# Side-chain swaps in a nanobody against a SnoaL-like protein

A helical aspartate stands out at this site on a SnoaL-like domain-containing protein from Bacteroidota: two serines of the starting nanobody hydrogen-bond to it, and a tyrosine rests against it. All structures and binding effects described here are computed, not measured.

Target sequence: MKKLVLLSFAALLIMACQQKDTRYTQNSSEIDVVKKHIENYNTKNYDTSIMADTCKSYFNTKNKPILRKDIIAYHKANDANYTKRGFLSEDQEFEMVVTDNGETWVNAWLDWRATLKESGKVVDMPIHLTYRFIDGKIVREVGFWDPTEIVLALQEIEAQRNITVE

Starting nanobody: QVQLVESGGGVVQPGRSLRLSCAASGFTFSLSVMGWYRQAPGKQRELVASISYSGGSTNYADSVKGRFTISRDNSKNTMYLQMNSLKPEDTAVYYCAKGGLLGAVEIPLYWGQGTQVTVSS

Predicted starting complex, target first:
Amino acid sequence: MKKLVLLSFAALLIMACQQKDTRYTQNSSEIDVVKKHIENYNTKNYDTSIMADTCKSYFNTKNKPILRKDIIAYHKANDANYTKRGFLSEDQEFEMVVTDNGETWVNAWLDWRATLKESGKVVDMPIHLTYRFIDGKIVREVGFWDPTEIVLALQEIEAQRNITVE
Amino acid sequence: QVQLVESGGGVVQPGRSLRLSCAASGFTFSLSVMGWYRQAPGKQRELVASISYSGGSTNYADSVKGRFTISRDNSKNTMYLQMNSLKPEDTAVYYCAKGGLLGAVEIPLYWGQGTQVTVSS
């Protein structure tokens, strides 16, 4: 009787501590999905099976998402600008949070590097990505970074093509 | 060599319809966002409509929303603009544009020669 009551009380205390801790972690299956997603980007193995059919990707925008059916074409179009590009393995940071409304989000802080095909210029930029999960699938992908250096470099390349047309 | 050839312009009365076509060659059409721009006499060129790689996402200028429909057929390398309920204010040269640097349509890479649309009684 006393041992069973003590075990029941200890279980309640453990559950209370876990509830307080479960809203933030740096280790989860959702984080592992995001890490694999980043590795797949680096190797150009574009696997959309981790995305819900309704997944929307918001890259530097609030109101012009890329639909799941367009995301591979988006990446392939951008890949054509580079001889190589990817997220560096160093200094990657990940966290998962559960909001007051019960939404699961994974946040990532990454460094991106690319070599422009036509100029050979190397560009480095930090990128912040965040992912909402429902039932183990990504339903929303959000990315913010400063695109200025890349945009200016690509516009300069296009301007040179237009000037040199015979 | 990138080529964009517009067709389907003409002179029509207000309230009528026109369908513009843009035949594309010299690039992988399905890997480009595409758009229609227009330029009225004495005015700056403005974005009218844009369409994603698959056609699954579209955007419109407020002045044409509900009246114009952009579409594409990737098997034919062709983009379309269906223009309904035409108004005199729609009078302009219409340009097909290849855009999509970093997925952005606001930075067009190439333009066609344009097709004239004139809406008058």

Residues are numbered sequentially along each chain, without an antibody scheme. Every swap is in the nanobody, and each mutant is built on and compared with the working design, the best so far.

## Ser32 to Pro, Gly56 to Ser, Ser57 to Tyr, Gly100 to Pro

Consider these four swaps. Ser57 lies against target Leu67, Gly56 grazes target Leu67, Lys69 and Asp70, and Ser32 and Gly100 lack steady partners. Predicted affinity is greatly lowered, and the starting design stays. No reliable pose emerges; the prolines may distort their loops, but no swap can be singled out.

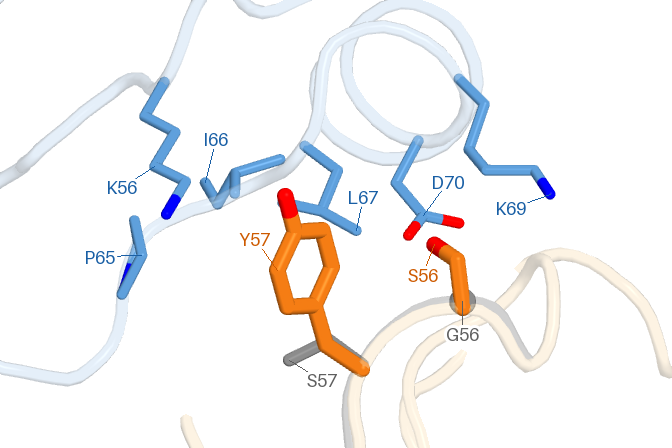
Ser57 to Tyr and Gly56 to Ser are overlaid on the earlier pose, with old side chains gray, new ones orange and target residues, including Leu67, Lys69 and Asp70, blue. These views use one predicted model apiece and draw its polar contacts as dashes; only those that persist from model to model count as bonds in the text.

## Ser32 to Ala, Gly56 to Ser

This mutant changes only the unengaged Ser32 and the lightly touching Gly56. The computed verdict is a gain, and both swaps are kept. Ser56 adds a hydrogen bond to target Asp70, while Ala32 finds no steady partner. Pairing a hydroxyl with the carboxylate plausibly helps, although alanine may contribute indirectly.

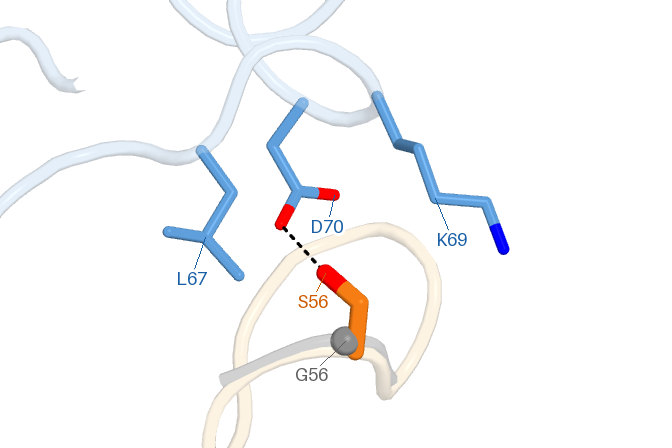
Gly56 to Ser is shown beside target Leu67, Lys69 and Asp70.

## Ser52 to His, Leu109 to Tyr

The binder is altered at Ser52, which hydrogen-bonds to target Asp70, and Leu109, which leans on target Glu158. Its predicted grip loosens sharply, and the mutant is dropped. Its placement is uncertain, but histidine may be too bulky to replace serine beside the aspartate.

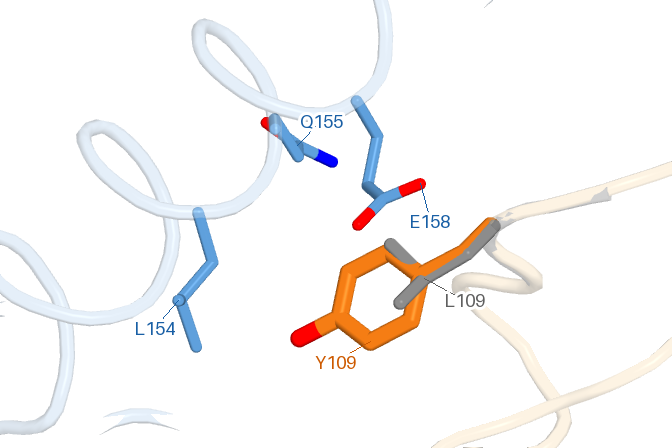
Leu109 to Tyr is overlaid on the earlier pose near target Leu154, Gln155 and Glu158.

## Leu101 to Ile, Ile107 to Leu

In CDR3, Leu101 touches target Leu154 and Gln155, and Ile107 touches Gln155. With the isomers exchanged, modelled affinity rises, and this becomes the working design. Ile101 also reaches target Val151, whereas Leu107 only brushes Val151 and Gln155. The altered branching may fit this partly nonpolar helix better.

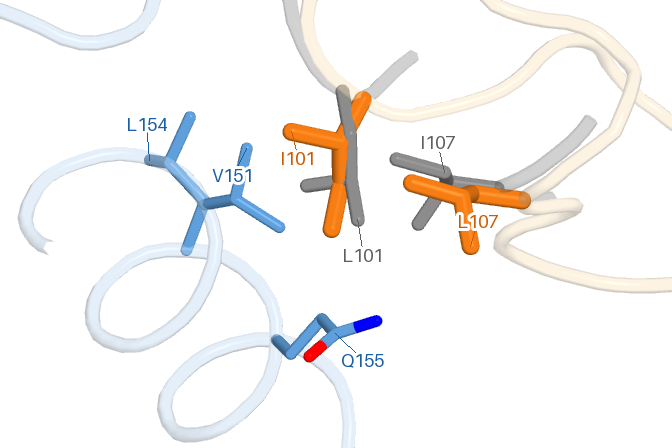
Leu101 to Ile and Ile107 to Leu appear with target Val151, Leu154 and Gln155.

## Leu31 to Gln, Leu102 to Gln, Glu106 to Arg, Leu109 to Ile

Consider swaps at four contact points: Leu31 meets target Ala73 and Lys76, Leu102 meets Ile150, Leu109 meets Glu158, and Glu106 forms a salt bridge with target Lys64. Expected affinity is much lower, and nothing is kept. The complex cannot be modelled reliably. Polar amides at nonpolar contacts and an arginine facing lysine are both plausible costs.

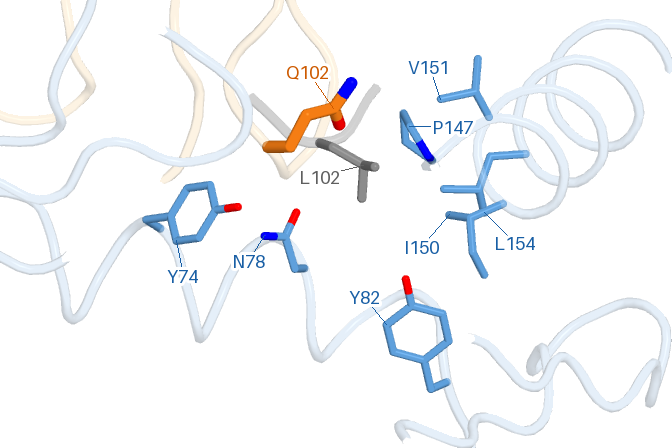
Leu102 to Gln is overlaid on the earlier pose among target Tyr74, Pro147 and Ile150.

## Ser52 to Ile, Leu102 to Asp

Before these swaps, Ser52 hydrogen-bonds to target Asp70 and Leu102 rests on target Ile150. The predicted verdict is a large loss, so the working design stands. Ile52 touches Asp70 without bonding, and Asp102 trades Ile150 for hydrogen bonds to target Asn78. These apparently cannot repay the lost hydroxyl, the placing of a charge in largely nonpolar surroundings, or both.

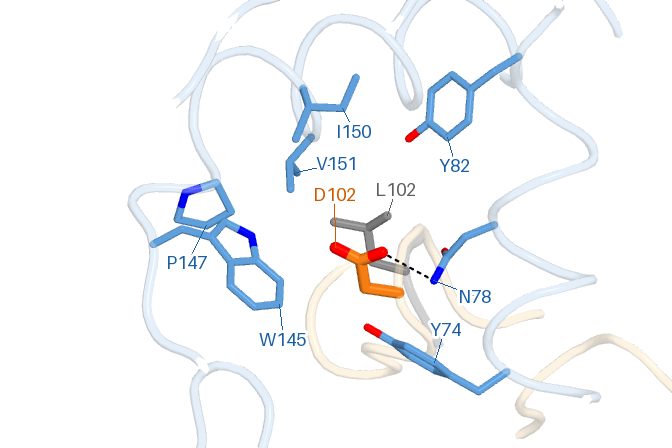
Leu102 to Asp is shown with target Asn78, Trp145 and Ile150.

## Gly100 to Leu

The binder is altered only at Gly100, a CDR3 residue without steady contact. Its modelled grip tightens greatly, and the swap is kept. Leu100 settles on target Ala77, which binder Tyr53 now also reaches. Binder Ile101 leaves target Val151, Leu154 and Gln155 for Ile66 and Tyr74. Leucine thus seems both to cover a small nonpolar patch and to reseat the loop.

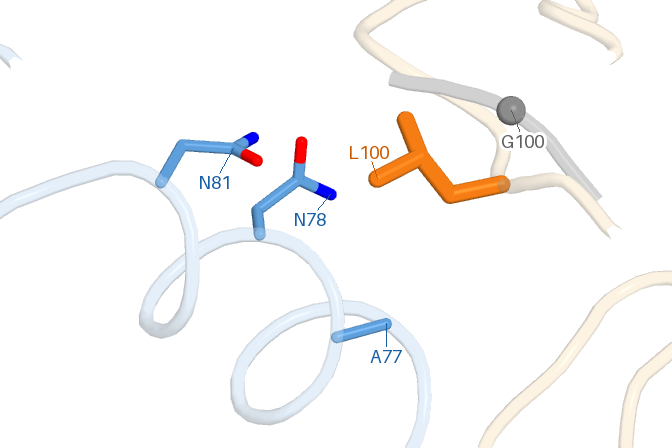
Gly100 to Leu is shown near target Ala77, Asn78 and Asn81, with the old binder laid onto the new pose.

## Leu31 to Ile, Tyr53 to Pro, Ile101 to Leu, Pro108 to Ala

Consider swaps across all three CDRs. Leu31 contacts target Ala73 and Lys76; Tyr53 spans target Asp70, Ala73, Tyr74 and Ala77; and Pro108 skims target Glu158. Ile101 lies on target Ile66 and Tyr74, with a backbone hydrogen bond to Asn78. Predicted affinity is raised, and all four carry forward.

Ile31, Leu101 and Ala108 keep the same partners, Pro53 retains only Asp70 and Ala73, and binder Leu107 loses a contact with target Val151. The contacts do not explain the gain.

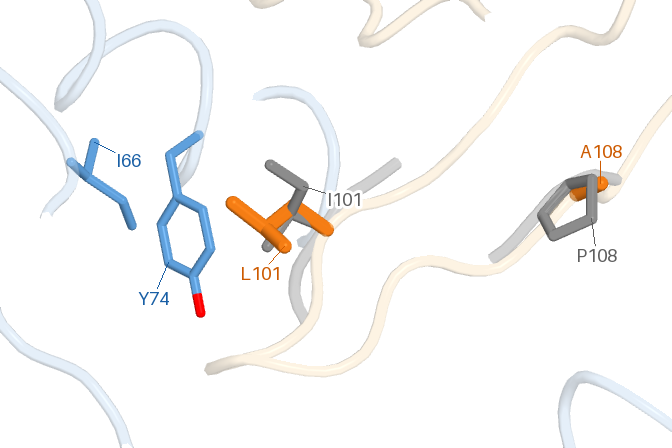
Ile101 to Leu and Pro108 to Ala appear with target Ile66 and Tyr74.

## Ser54 to Asn, Tyr110 to Trp

Ser54 touches target Lys69 and bonds to Asp70 through both backbone and side chain, while Tyr110 lies against target Arg161. With both replaced, computed affinity falls steeply, and neither swap is kept. No trustworthy pose results. Asparagine may upset the close bonding around Asp70, though the larger tryptophan could also be responsible.

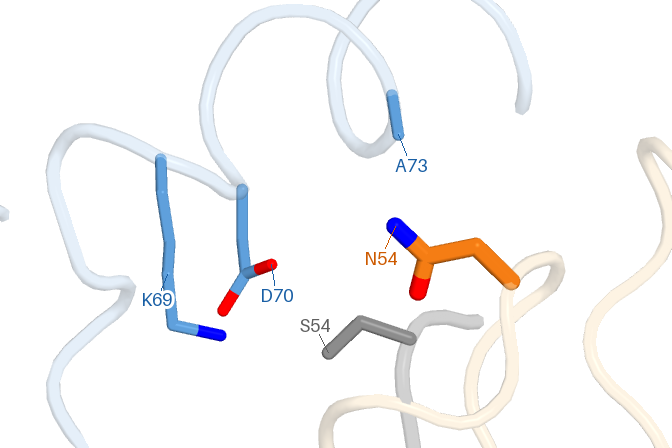
Ser54 to Asn is shown with target Lys69, Asp70 and Ala73.

## Val105 to Leu, Tyr110 to Gln

This mutant replaces Val105, seated on target Val151, and Tyr110, on target Arg161. The modelled verdict is a loss, and it is set aside. Both new side chains barely reach those partners. Binder Ala104 and Leu107 lose target Asn60 and Gln155, respectively, and Leu109 loses its backbone bond to Arg161, suggesting that this stretch of CDR3 sits less snugly.

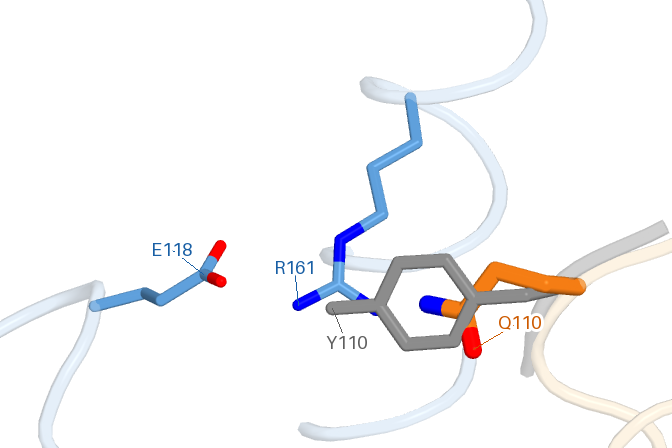
Tyr110 to Gln appears with target Glu118 and Arg161.

## Leu100 to Pro, Leu101 to Phe

The binder is altered at Leu100, which covers target Ala77 and Asn78, and Leu101, which engages target Ile66, Tyr74 and Asn78. Its expected grip is far looser, so both leucines stay. No dependable pose is found; proline may bend the loop unfavorably, or phenylalanine may crowd its neighbors.

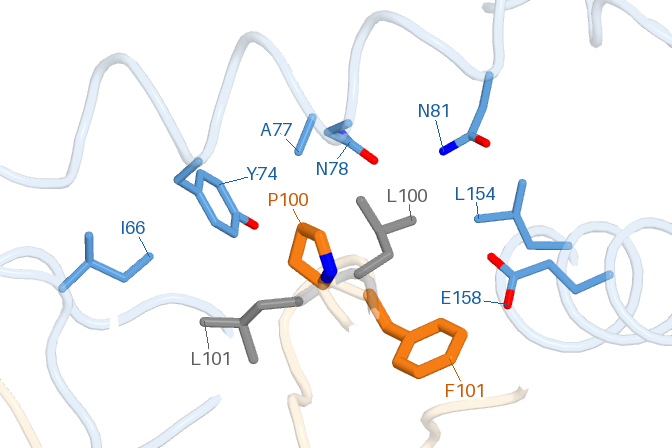
Leu100 to Pro and Leu101 to Phe are shown with target Ile66, Tyr74, Ala77 and Asn78.

## Leu100 to Ser, Gly103 to Leu

Leu100 sits on target Ala77 and Asn78, and the Gly103 backbone hydrogen-bonds to target Tyr74. With these swaps introduced, predicted affinity falls sharply, and the mutant is discarded. Ser100 merely grazes target Leu154, and Leu103 meets target Pro147. Binder Ile31 gains Ala77, but Leu101 loses Ile66, Val105 loses Val151, and Ala104 loses its backbone bond with target Phe59. Removing bulk at one position, adding it at the other, or both probably displaces the loop.

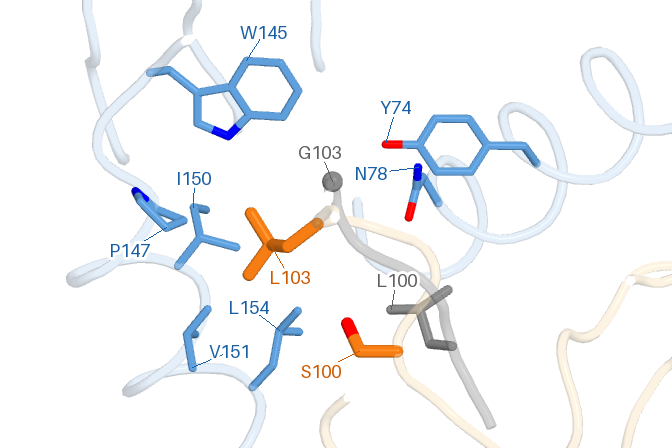
Gly103 to Leu and Leu100 to Ser appear with target Tyr74, Pro147 and Leu154.

## Pro53 to Leu, Leu100 to Tyr

Consider enlarging Pro53, which touches target Asp70 and Ala73, and Leu100, on target Ala77 and Asn78. Computed affinity is greatly lowered, and the working design stands. The mutant cannot be placed with confidence, so crowding against the helix is only a possible explanation.

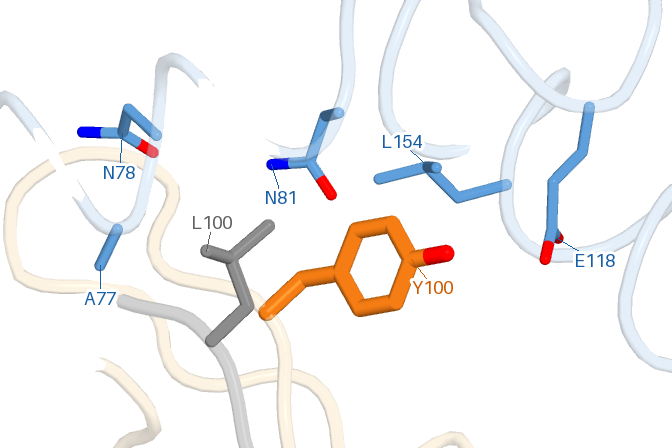
Leu100 to Tyr is shown with target Ala77, Asn78 and Asn81.

## Leu107 to Ile

This reversal replaces Leu107, now resting on target Leu154 and Gln155. The predicted verdict is roughly neutral, and leucine stays. Ile107 contacts target Val151 and Leu154, apparently exchanging one helix contact for another of similar worth.

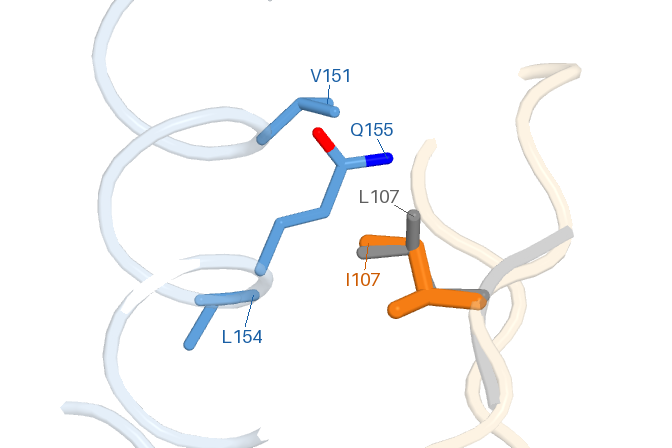
Leu107 to Ile appears with target Val151, Leu154 and Gln155.

## Ile31 to Leu, Ser56 to Thr

The binder is altered at Ile31, on target Ala73 and Lys76, and Ser56, which by now leans on target Lys69 without bonding to Asp70. Its modelled grip stays about the same, and neither swap is adopted. Both residues keep their partners, and Thr56 adds a hydrogen bond to Asp70. One more donor may offer little to an already well-satisfied carboxylate.

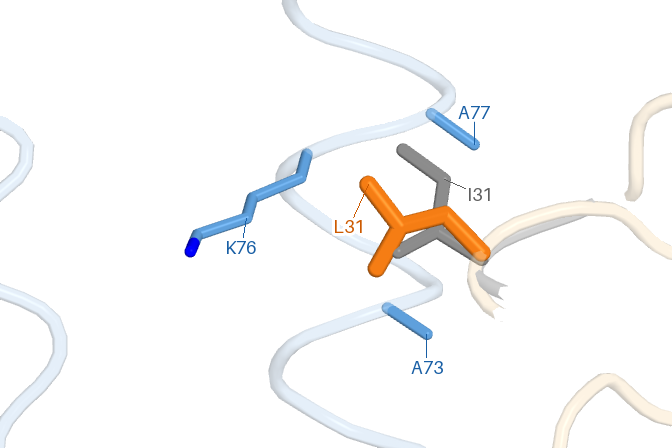
Ile31 to Leu is shown with target Ala73, Lys76 and Ala77.

## The resulting design and the target's preferences

The best design overall is: QVQLVESGGGVVQPGRSLRLSCAASGFTFSIAVMGWYRQAPGKQRELVASISPSGSSTNYADSVKGRFTISRDNSKNTMYLQMNSLKPEDTAVYYCAKGLLLGAVELALYWGQGTQVTVSS

It carries Leu31 to Ile, Ser32 to Ala, Tyr53 to Pro, Gly56 to Ser, Gly100 to Leu, Ile107 to Leu and Pro108 to Ala, with position 101 back at leucine. It is predicted to bind far better than the start, through a confidently modelled interface.

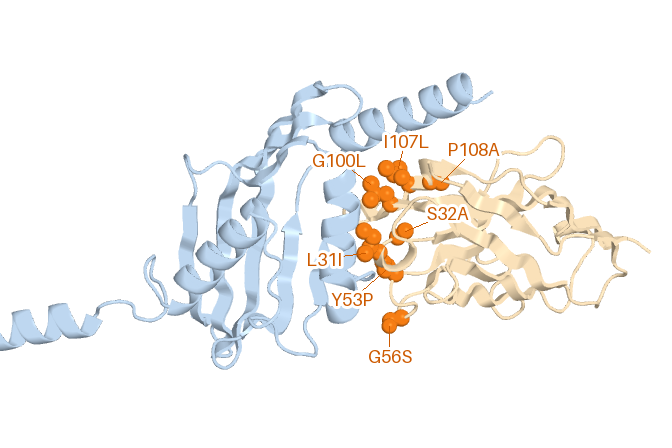
The whole final complex is shown with the target pale blue, the binder pale orange and side chains differing from the start as orange spheres.

The predictions favor small hydroxyl side chains at binder positions 52 and 54 around target Asp70, and leucine at 100 over target Ala77 and Asn78, the only swap to give a gain by itself. They favor aliphatic residues at 101, 102 and 105, against target Ile66 and Tyr74, Ile150, and Val151, respectively. Either leucine or isoleucine serves at 31 and 107. Binder Gly103, Ala104 and Leu109 supply backbone hydrogen bonds, Tyr110 lays its ring against target Arg161, and framework Trp111 bonds to target Glu158.

The predictions disfavor larger residues at 52 and 54, polar ones at 102, bulk at 103, replacement of Tyr110, and proline, serine or tyrosine at 100. Each of these cautions rests on mutants with several swaps, so the individual costs remain uncertain.